# Mutating a minibinder against the Obg domain

The target is the Obg domain of the GTPase Obg from Orientia tsutsugamushi.

Target sequence: MQFIDEAKIFIKGGNGGDGCVSFRREKFVPNGGPDGGNGGCGGDIIFIGDRHLNTLINFKFKQHFLAQNGRAGAGNNRTGKSGQNLVLKVPVGTQILSNNKEHVIFDLTKDGQEFIIIRGGKGGLGNTYFKSSINQKPRKNTVGEIGDSMWVWLHLKLL

Starting binder: SPEITPDMSAEQLMAALKKIFAELKSGKVSNKKLLRLLYKILKVLMKIMGMEDYMPGGDDDDDDDDYPDLSNAEVLKIIMTLHMMISKALQ

Predicted structure:
Amino acid sequence: MQFIDEAKIFIKGGNGGDGCVSFRREKFVPNGGPDGGNGGCGGDIIFIGDRHLNTLINFKFKQHFLAQNGRAGAGNNRTGKSGQNLVLKVPVGTQILSNNKEHVIFDLTKDGQEFIIIRGGKGGLGNTYFKSSINQKPRKNTVGEIGDSMWVWLHLKLL
Amino acid sequence: SPEITPDMSAEQLMAALKKIFAELKSGKVSNKKLLRLLYKILKVLMKIMGMEDYMPGGDDDDDDDDYPDLSNAEVLKIIMTLHMMISKALQ
């Protein structure tokens, strides 16, 4: 008898943090140069095959899996902390399918096999990045990149 | 509805599962609430099996609306899967 275990899930990479607009505060100098740091990267979504798992039951309860966002940049050229990756352990033999089930995105066939399905969004640039000979005190930053998201199917064939 | 605690044995989880099955058949309890209870059973069972790190992401939710709106047939499949898993743990 063949038993098929499957689950539909929504996965999203973390957003990048925004870049910071900041200027150094120096004693007796009212306006210092730029010191805004970059935002951190969002976390990735990573699947790992595991030989000790034989069911997808844990994915039947929670359908939304979101990696951690990166933190915004800060003054004093401090880069924001990158978001923690989200690792999803699945049984060896699990296929990851597109939302319409027409395509196999990846097939996890080995114990410990890793697949990064979504990379987190890049951090934004702080104003320090935009310093130039013609713009010594830029007030420009960029926002962090929104992490990609998708619906996927997990399909495990059991005998 | 049964109360599920982190220190329950596999025998106690099986008894709780049977109560949840009776509640599914009665229709007096929403399927979202049943799923919330079934998830608590799974978490305790994974702890008993030494497999806690296989429960991905997120804190334990106490809100029924955080659970999917599954059909009775889908909830029954989850109950039967947990029944098999608990039965293996009792061997």

Nothing here is measured: both the structures and the effects on binding are computed predictions.

## Round 1: Y39L

The starting binder is our first template. Its Y39, in helix 2, rests against target F61. The binder with Y39L should bind far less avidly than the template. It has no reliable predicted placement, so new contacts cannot be read. A purely aliphatic side chain may be a poor substitute for one with a polar group.

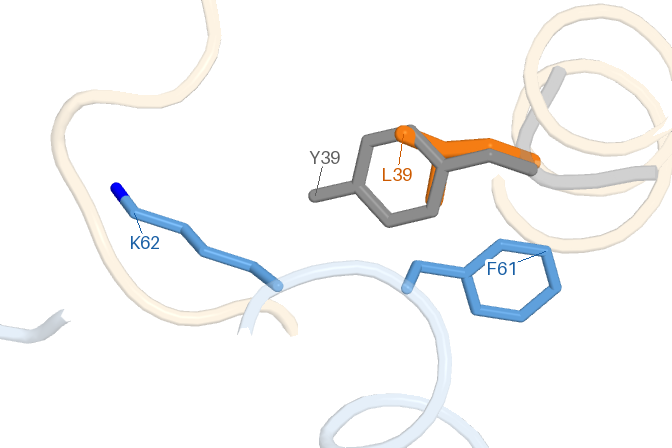
Y39L, with the old side chain in gray, the new one in orange, and target F61 and K62 in blue. These views use one predicted model apiece and draw its polar contacts as dashes; the text counts only contacts that most of the models share.

## Round 2: L82H

Binder L82, in helix 3, lies against target I57. The predicted bottom line on L82H is much poorer binding. Again, no trustworthy arrangement emerges. Polar histidine is probably an unsuitable partner for the hydrophobic isoleucine.

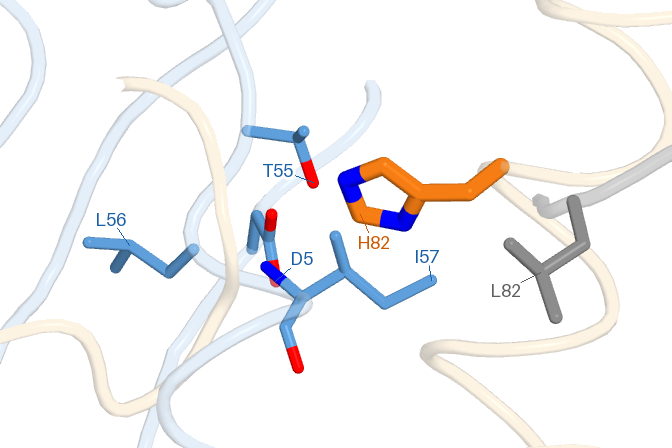
L82H, laid onto the template's pose, with target D5, T55, L56 and I57.

## Round 3: Y54N

Binder loop residue Y54 hydrogen-bonds to target D50, touches H52, L53 and K89, and makes a backbone hydrogen bond with N58. The Y54N form is predicted to grip about as tightly as the template, which stays unchanged. Asparagine retains target L53, K89 and N58, suggesting that the ring and its bond to D50 are dispensable.

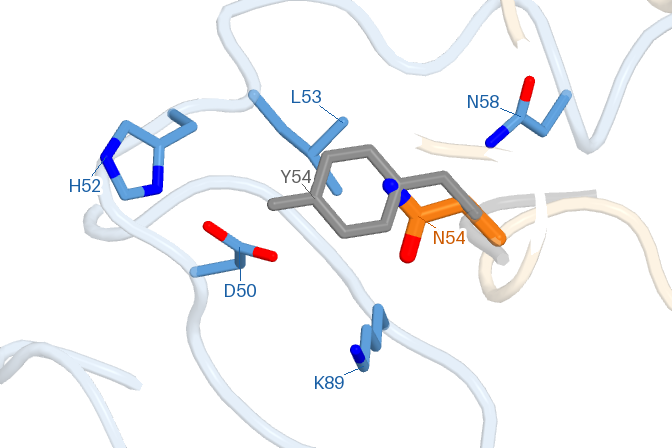
Y54N with target D50, H52, L53, N58 and K89.

## Round 4: Y39I

Isoleucine now replaces binder Y39 beside target F61. Variant Y39I shows a large loss in predicted affinity. Its position on the target is uncertain, as with leucine, strengthening the inference that hydrocarbon alone does not suit this site.

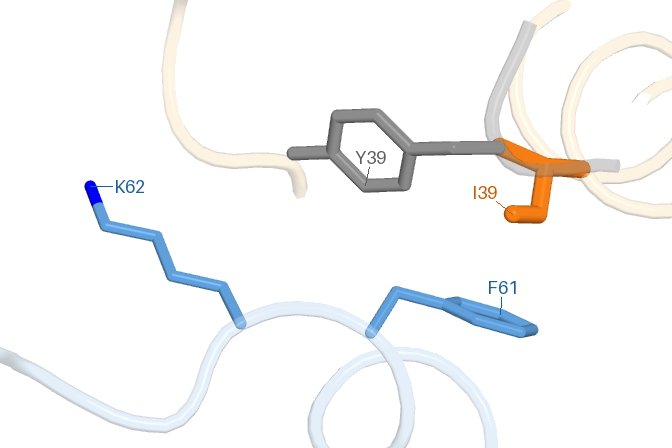
Y39I with target F61 and K62.

## Round 5: Y39H

Histidine takes the place of binder Y39 against target F61. The binder with Y39H should bind far more avidly, and it becomes the template. H39 still touches F61. In helix 3, binder I78 gains target I4, and binder M80 and M84 gain target F3, while binder M85 eases away from target I57. A smaller polar ring may let both helices settle better.

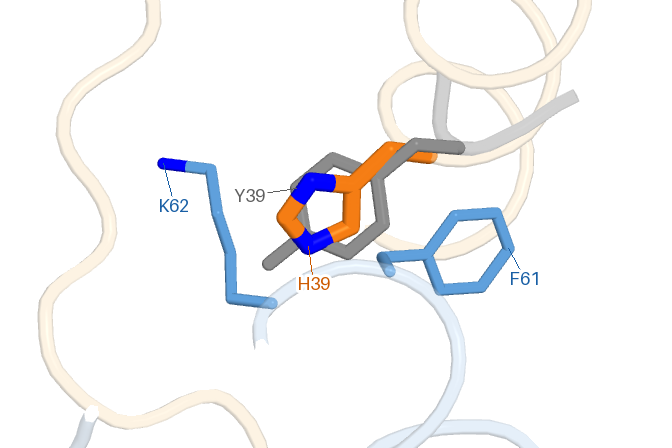
Y39H with target F61 and K62.

## Round 6: M85A

Binder M85, in helix 3, only grazes target T55 and I57. The bottom line on M85A is poorer predicted binding. Alanine makes no lasting contact, and salt bridges from binder D53 and D62 to target K89 and K62, respectively, disappear. Even a lightly engaged side chain may help position the binder.

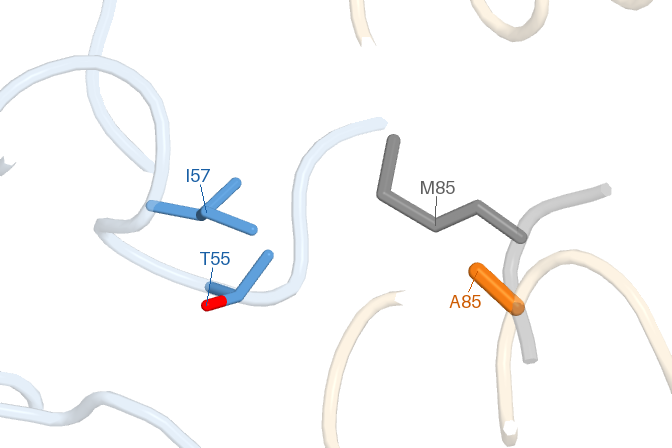
M85A with target T55 and I57.

## Round 7: L42N+Y54A

Binder L42, in helix 2, touches target I57, N58 and F61, while binder Y54 meets target D50, L53, N58 and K89. The L42N+Y54A form is predicted to grip more tightly and becomes the template.

The N42 amide hydrogen-bonds to target N58 and stays against F61. A54 gives up target D50 but keeps the other contacts. Binder H39, M51 and P56 gain target K62, L53 and N58, respectively, although binder L38 and D62 lose contacts. Smaller side chains may allow a closer fit, but neither mutation can be credited alone.

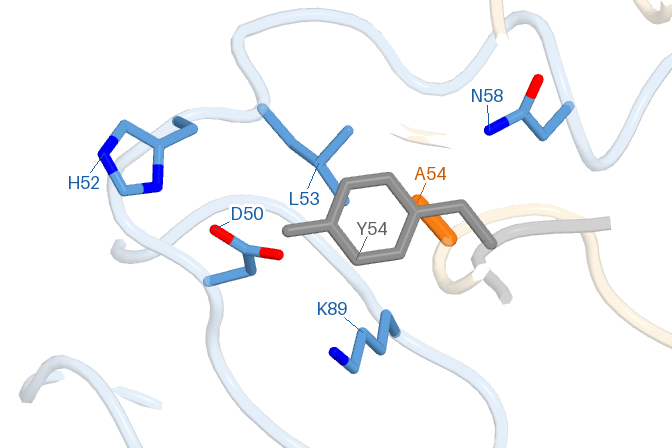
Y54A with target D50, H52, L53, N58 and K89.

## Round 8: M84I

Binder M84, in helix 3, contacts target M1 and F3. Variant M84I shows essentially no change in computed affinity and is not kept. Isoleucine touches only F3, so reaching M1 seems to matter little.

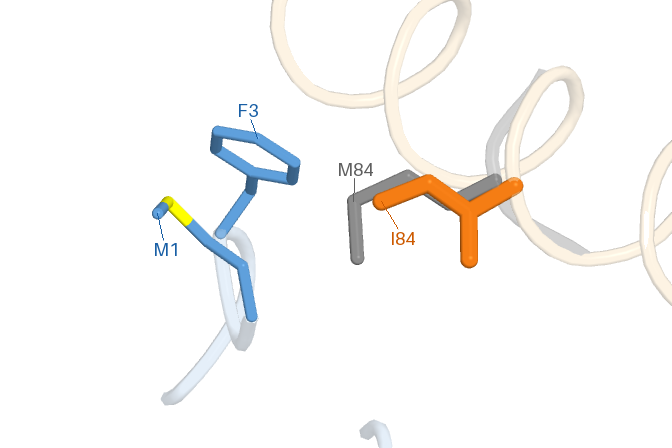
M84I with target M1 and F3.

## Round 9: H39N+P68V

Binder H39 sits against target F61 and K62, and binder loop residue P68 skims target K60, F61 and Q63. The binder with H39N+P68V should bind about as avidly as the template, which stands. N39 keeps only target F61. V68 touches target K62 and Q63 and forms a backbone-to-backbone hydrogen bond with F61. The mutations could each be neutral or could offset one another.

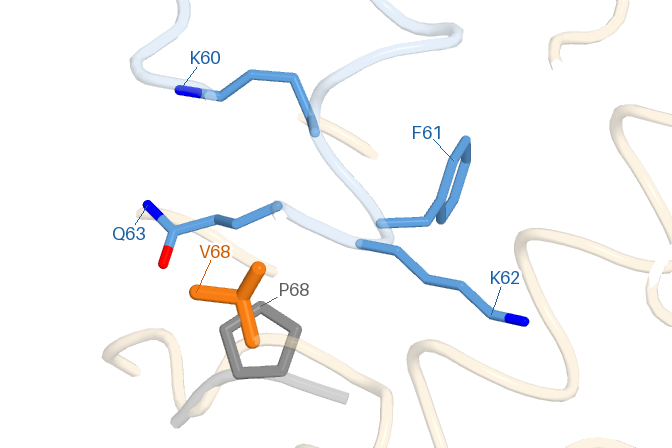
P68V with target K60, F61, K62 and Q63.

## Round 10: P68W

Binder P68, with its faint contacts around target F61, now changes alone. The bottom line on P68W is improved predicted binding, and the mutation joins the template.

W68 lies against target K8, Q63 and W151 and pairs its backbone with that of F61. Nearby, binder D66 gains hydrogen bonds to the backbones of target Q63 and H64. Replacing proline supplies a backbone NH, and the broad indole reaches surface that valine did not. Both features may help anchor the loop.

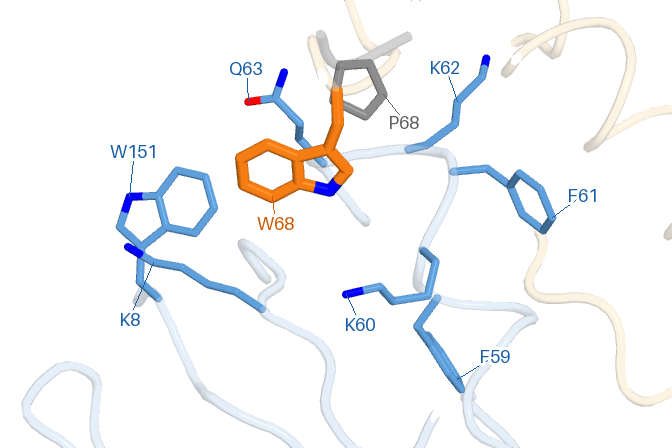
P68W with target residues including K8, F61, Q63 and W151.

## Round 11: Y67D

Binder loop residue Y67 leans on target F61 and K62 and makes a backbone hydrogen bond with Q63. The Y67D form is expected to grip less tightly. Aspartate finds no stable partner, binder H39 loses target K62, and binder D66 loses target Q63. The aromatic ring probably braces this stretch in a way that a short, charged group cannot.

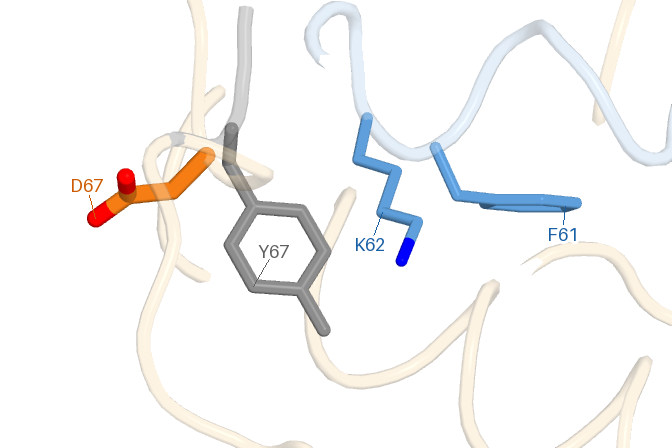
Y67D with target F61 and K62.

## Round 12: D63W

Binder D63, in the acidic part of the loop, brushes target K62. Variant D63W shows about the same modelled affinity and is set aside. Tryptophan touches target H64, but this new contact apparently brings no net benefit.

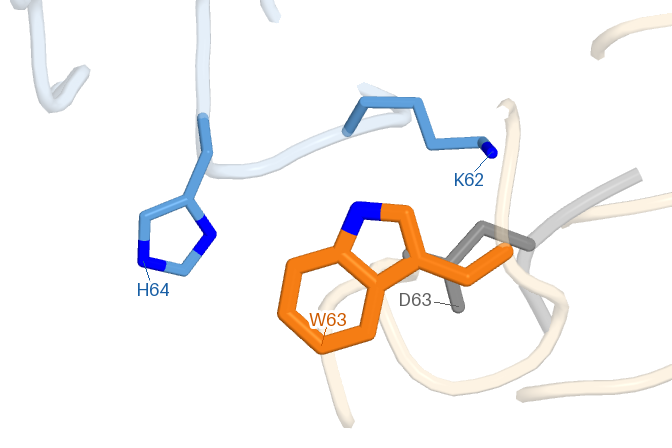
D63W with target K62 and H64.

## Round 13: L38F+M51V

Binder L38, in helix 2, hardly reaches target F61, while binder loop residue M51 nestles against target H52 and L53. The binder with L38F+M51V should bind less avidly than the template. F38 remains marginal, V51 only grazes target H52, and binder I78 loses target K60. Valine's shorter reach is a plausible cause, though the added bulk at 38 may contribute.

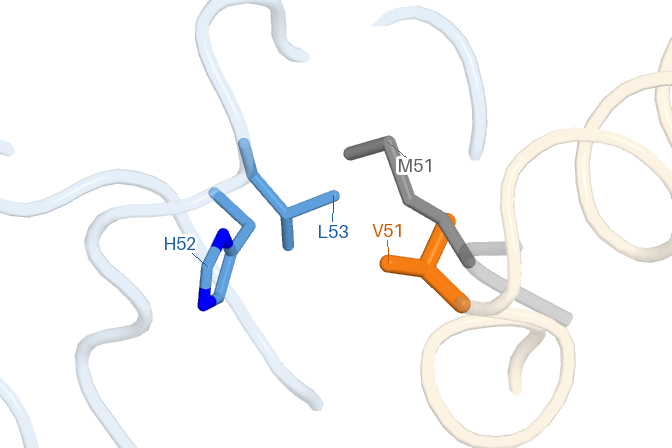
M51V with target H52 and L53.

## Round 14: L35Y+D53E

Binder L35, in helix 2, touches target F61, and binder loop residue D53 forms a salt bridge with target K89. The predicted bottom line on L35Y+D53E is much poorer binding.

Y35 contacts target K60 and F61 and hydrogen-bonds to the K60 backbone, but E53 loses the salt bridge despite keeping its charge. Although some packing appears elsewhere, binder A54 loses its bond to target N58, and binder H39 and Y67 leave target K62. Either larger side chain could be displacing the loop.

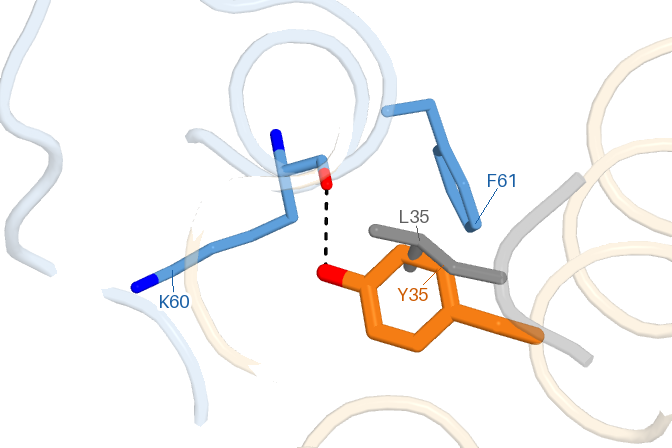
L35Y with target K60 and F61.

## Round 15: A54S+D66K

In the binder's loop, A54 meets target L53, N58 and K89, while D66 touches target K62 and hydrogen-bonds with Q63 and H64. The A54S+D66K form is predicted to grip less tightly. S54 gains a hydrogen bond to target D50 but loses K89. K66 keeps target K62 and the Q63 backbone bond but loses H64. Lysine cannot accept hydrogen bonds as a carboxylate does, which may explain part of the loss.

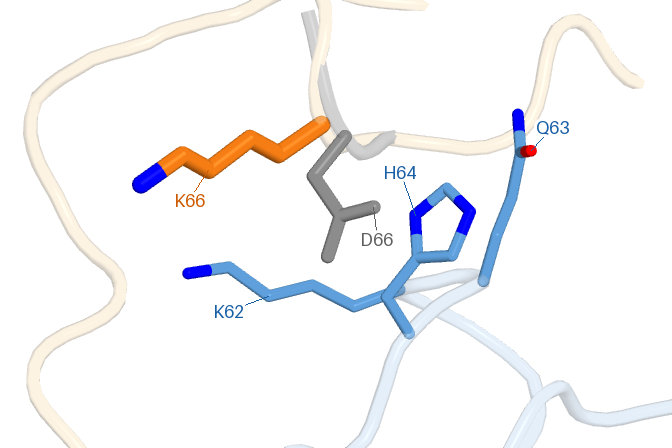
D66K with target K62, Q63 and H64.

## Round 16: L35F+L82Y

Binder L35 and L82 touch target F61 and I57, respectively. Variant L35F+L82Y shows a large loss in predicted affinity. Both rings keep those partners, and Y82 also reaches target F61. However, binder H39 and Y67 lose target K62, and Y67 loses its bond to target Q63. Extra bulk around F61, from either mutation or both, may push the loop aside.

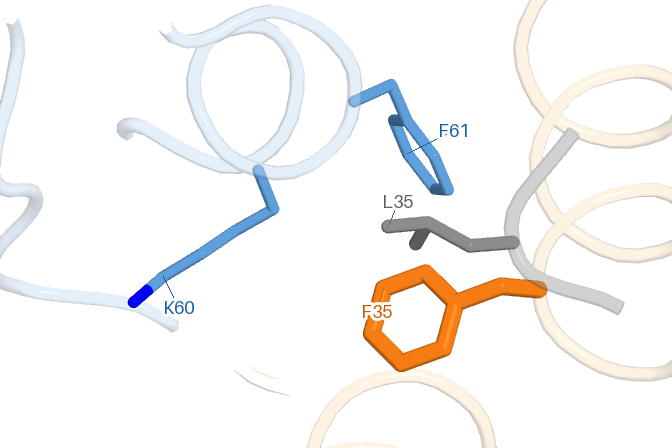
L35F with target K60 and F61.

## Round 17: N42M

Binder N42 hydrogen-bonds to target N58 and touches F61. The binder with N42M should bind about as avidly as the template, so asparagine stays. Methionine rests on target I57 and F61, while binder M55 picks up target N58. Hydrophobic packing appears able to replace the hydrogen bond.

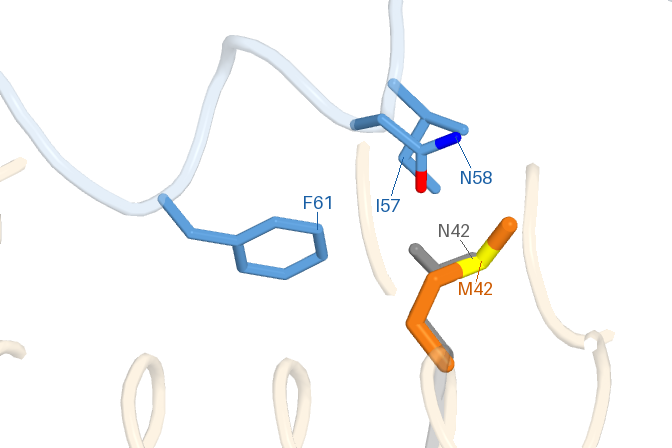
N42M with target I57, N58 and F61.

## Round 18: D53G+D66K

Binder D53 pairs with target K89, and binder D66 engages target K62, Q63 and H64. The bottom line on D53G+D66K is poorer predicted binding. G53 scarcely meets target K89, and K66 only skims target K62 and Q63. Removing acids near these lysines probably loosens the loop, though neither mutation is tested alone.

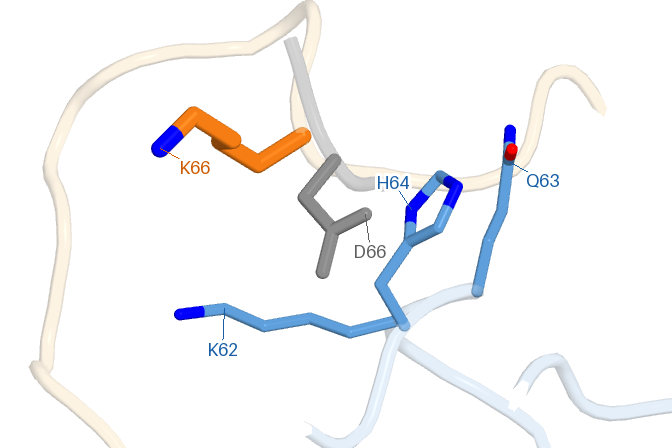
D66K with target K62, Q63 and H64.

## The resulting design

The best design is the template from round 10, carrying Y39H+L42N+Y54A+P68W. It is predicted to bind far better than the starting binder, with a confidently modelled interface.

Final binder: SPEITPDMSAEQLMAALKKIFAELKSGKVSNKKLLRLLHKINKVLMKIMGMEDAMPGGDDDDDDDDYWDLSNAEVLKIIMTLHMMISKALQ

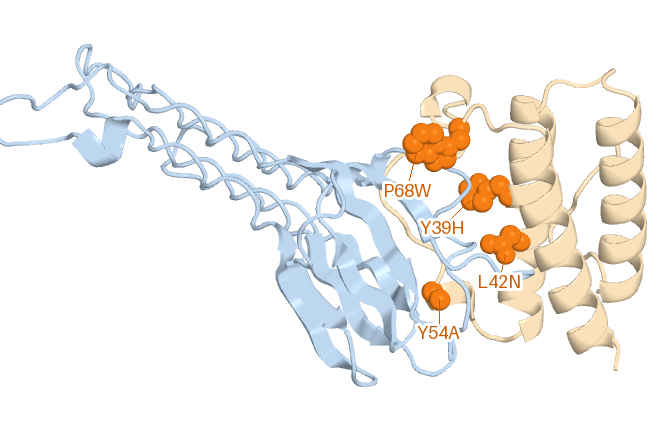
The whole final complex, with the target in pale blue, the binder in pale orange, and side chains that differ from the start as orange spheres.

## What this target wants from a binder

The predictions favor a close, uncrowded fit around target F61 and I57, supplied by binder positions 35, 39, 42, 78, 82 and 85. They prefer a compact polar residue at 39, particularly histidine, along with leucines at 35 and 82 and methionine over alanine at 85. Position 42 accepts asparagine or methionine.

In the binder's loop, they favor tryptophan at 68 reaching target W151, tyrosine at 67, and backbone hydrogen bonds to target N58, F61 and Q63. Alanine suffices at binder position 54. Paired mutations also suggest keeping binder M51 against target H52 and L53, and binder D53 and D66 facing target K89 and H64, respectively.

The predictions argue against leucine or isoleucine at 39, histidine at 82 and aspartate at 67. Judging from paired mutations only, they also disfavor bulky aromatics at 35 and 82 and lysine at 66. A new contact tends to be favored only when the loop keeps its hold on the target.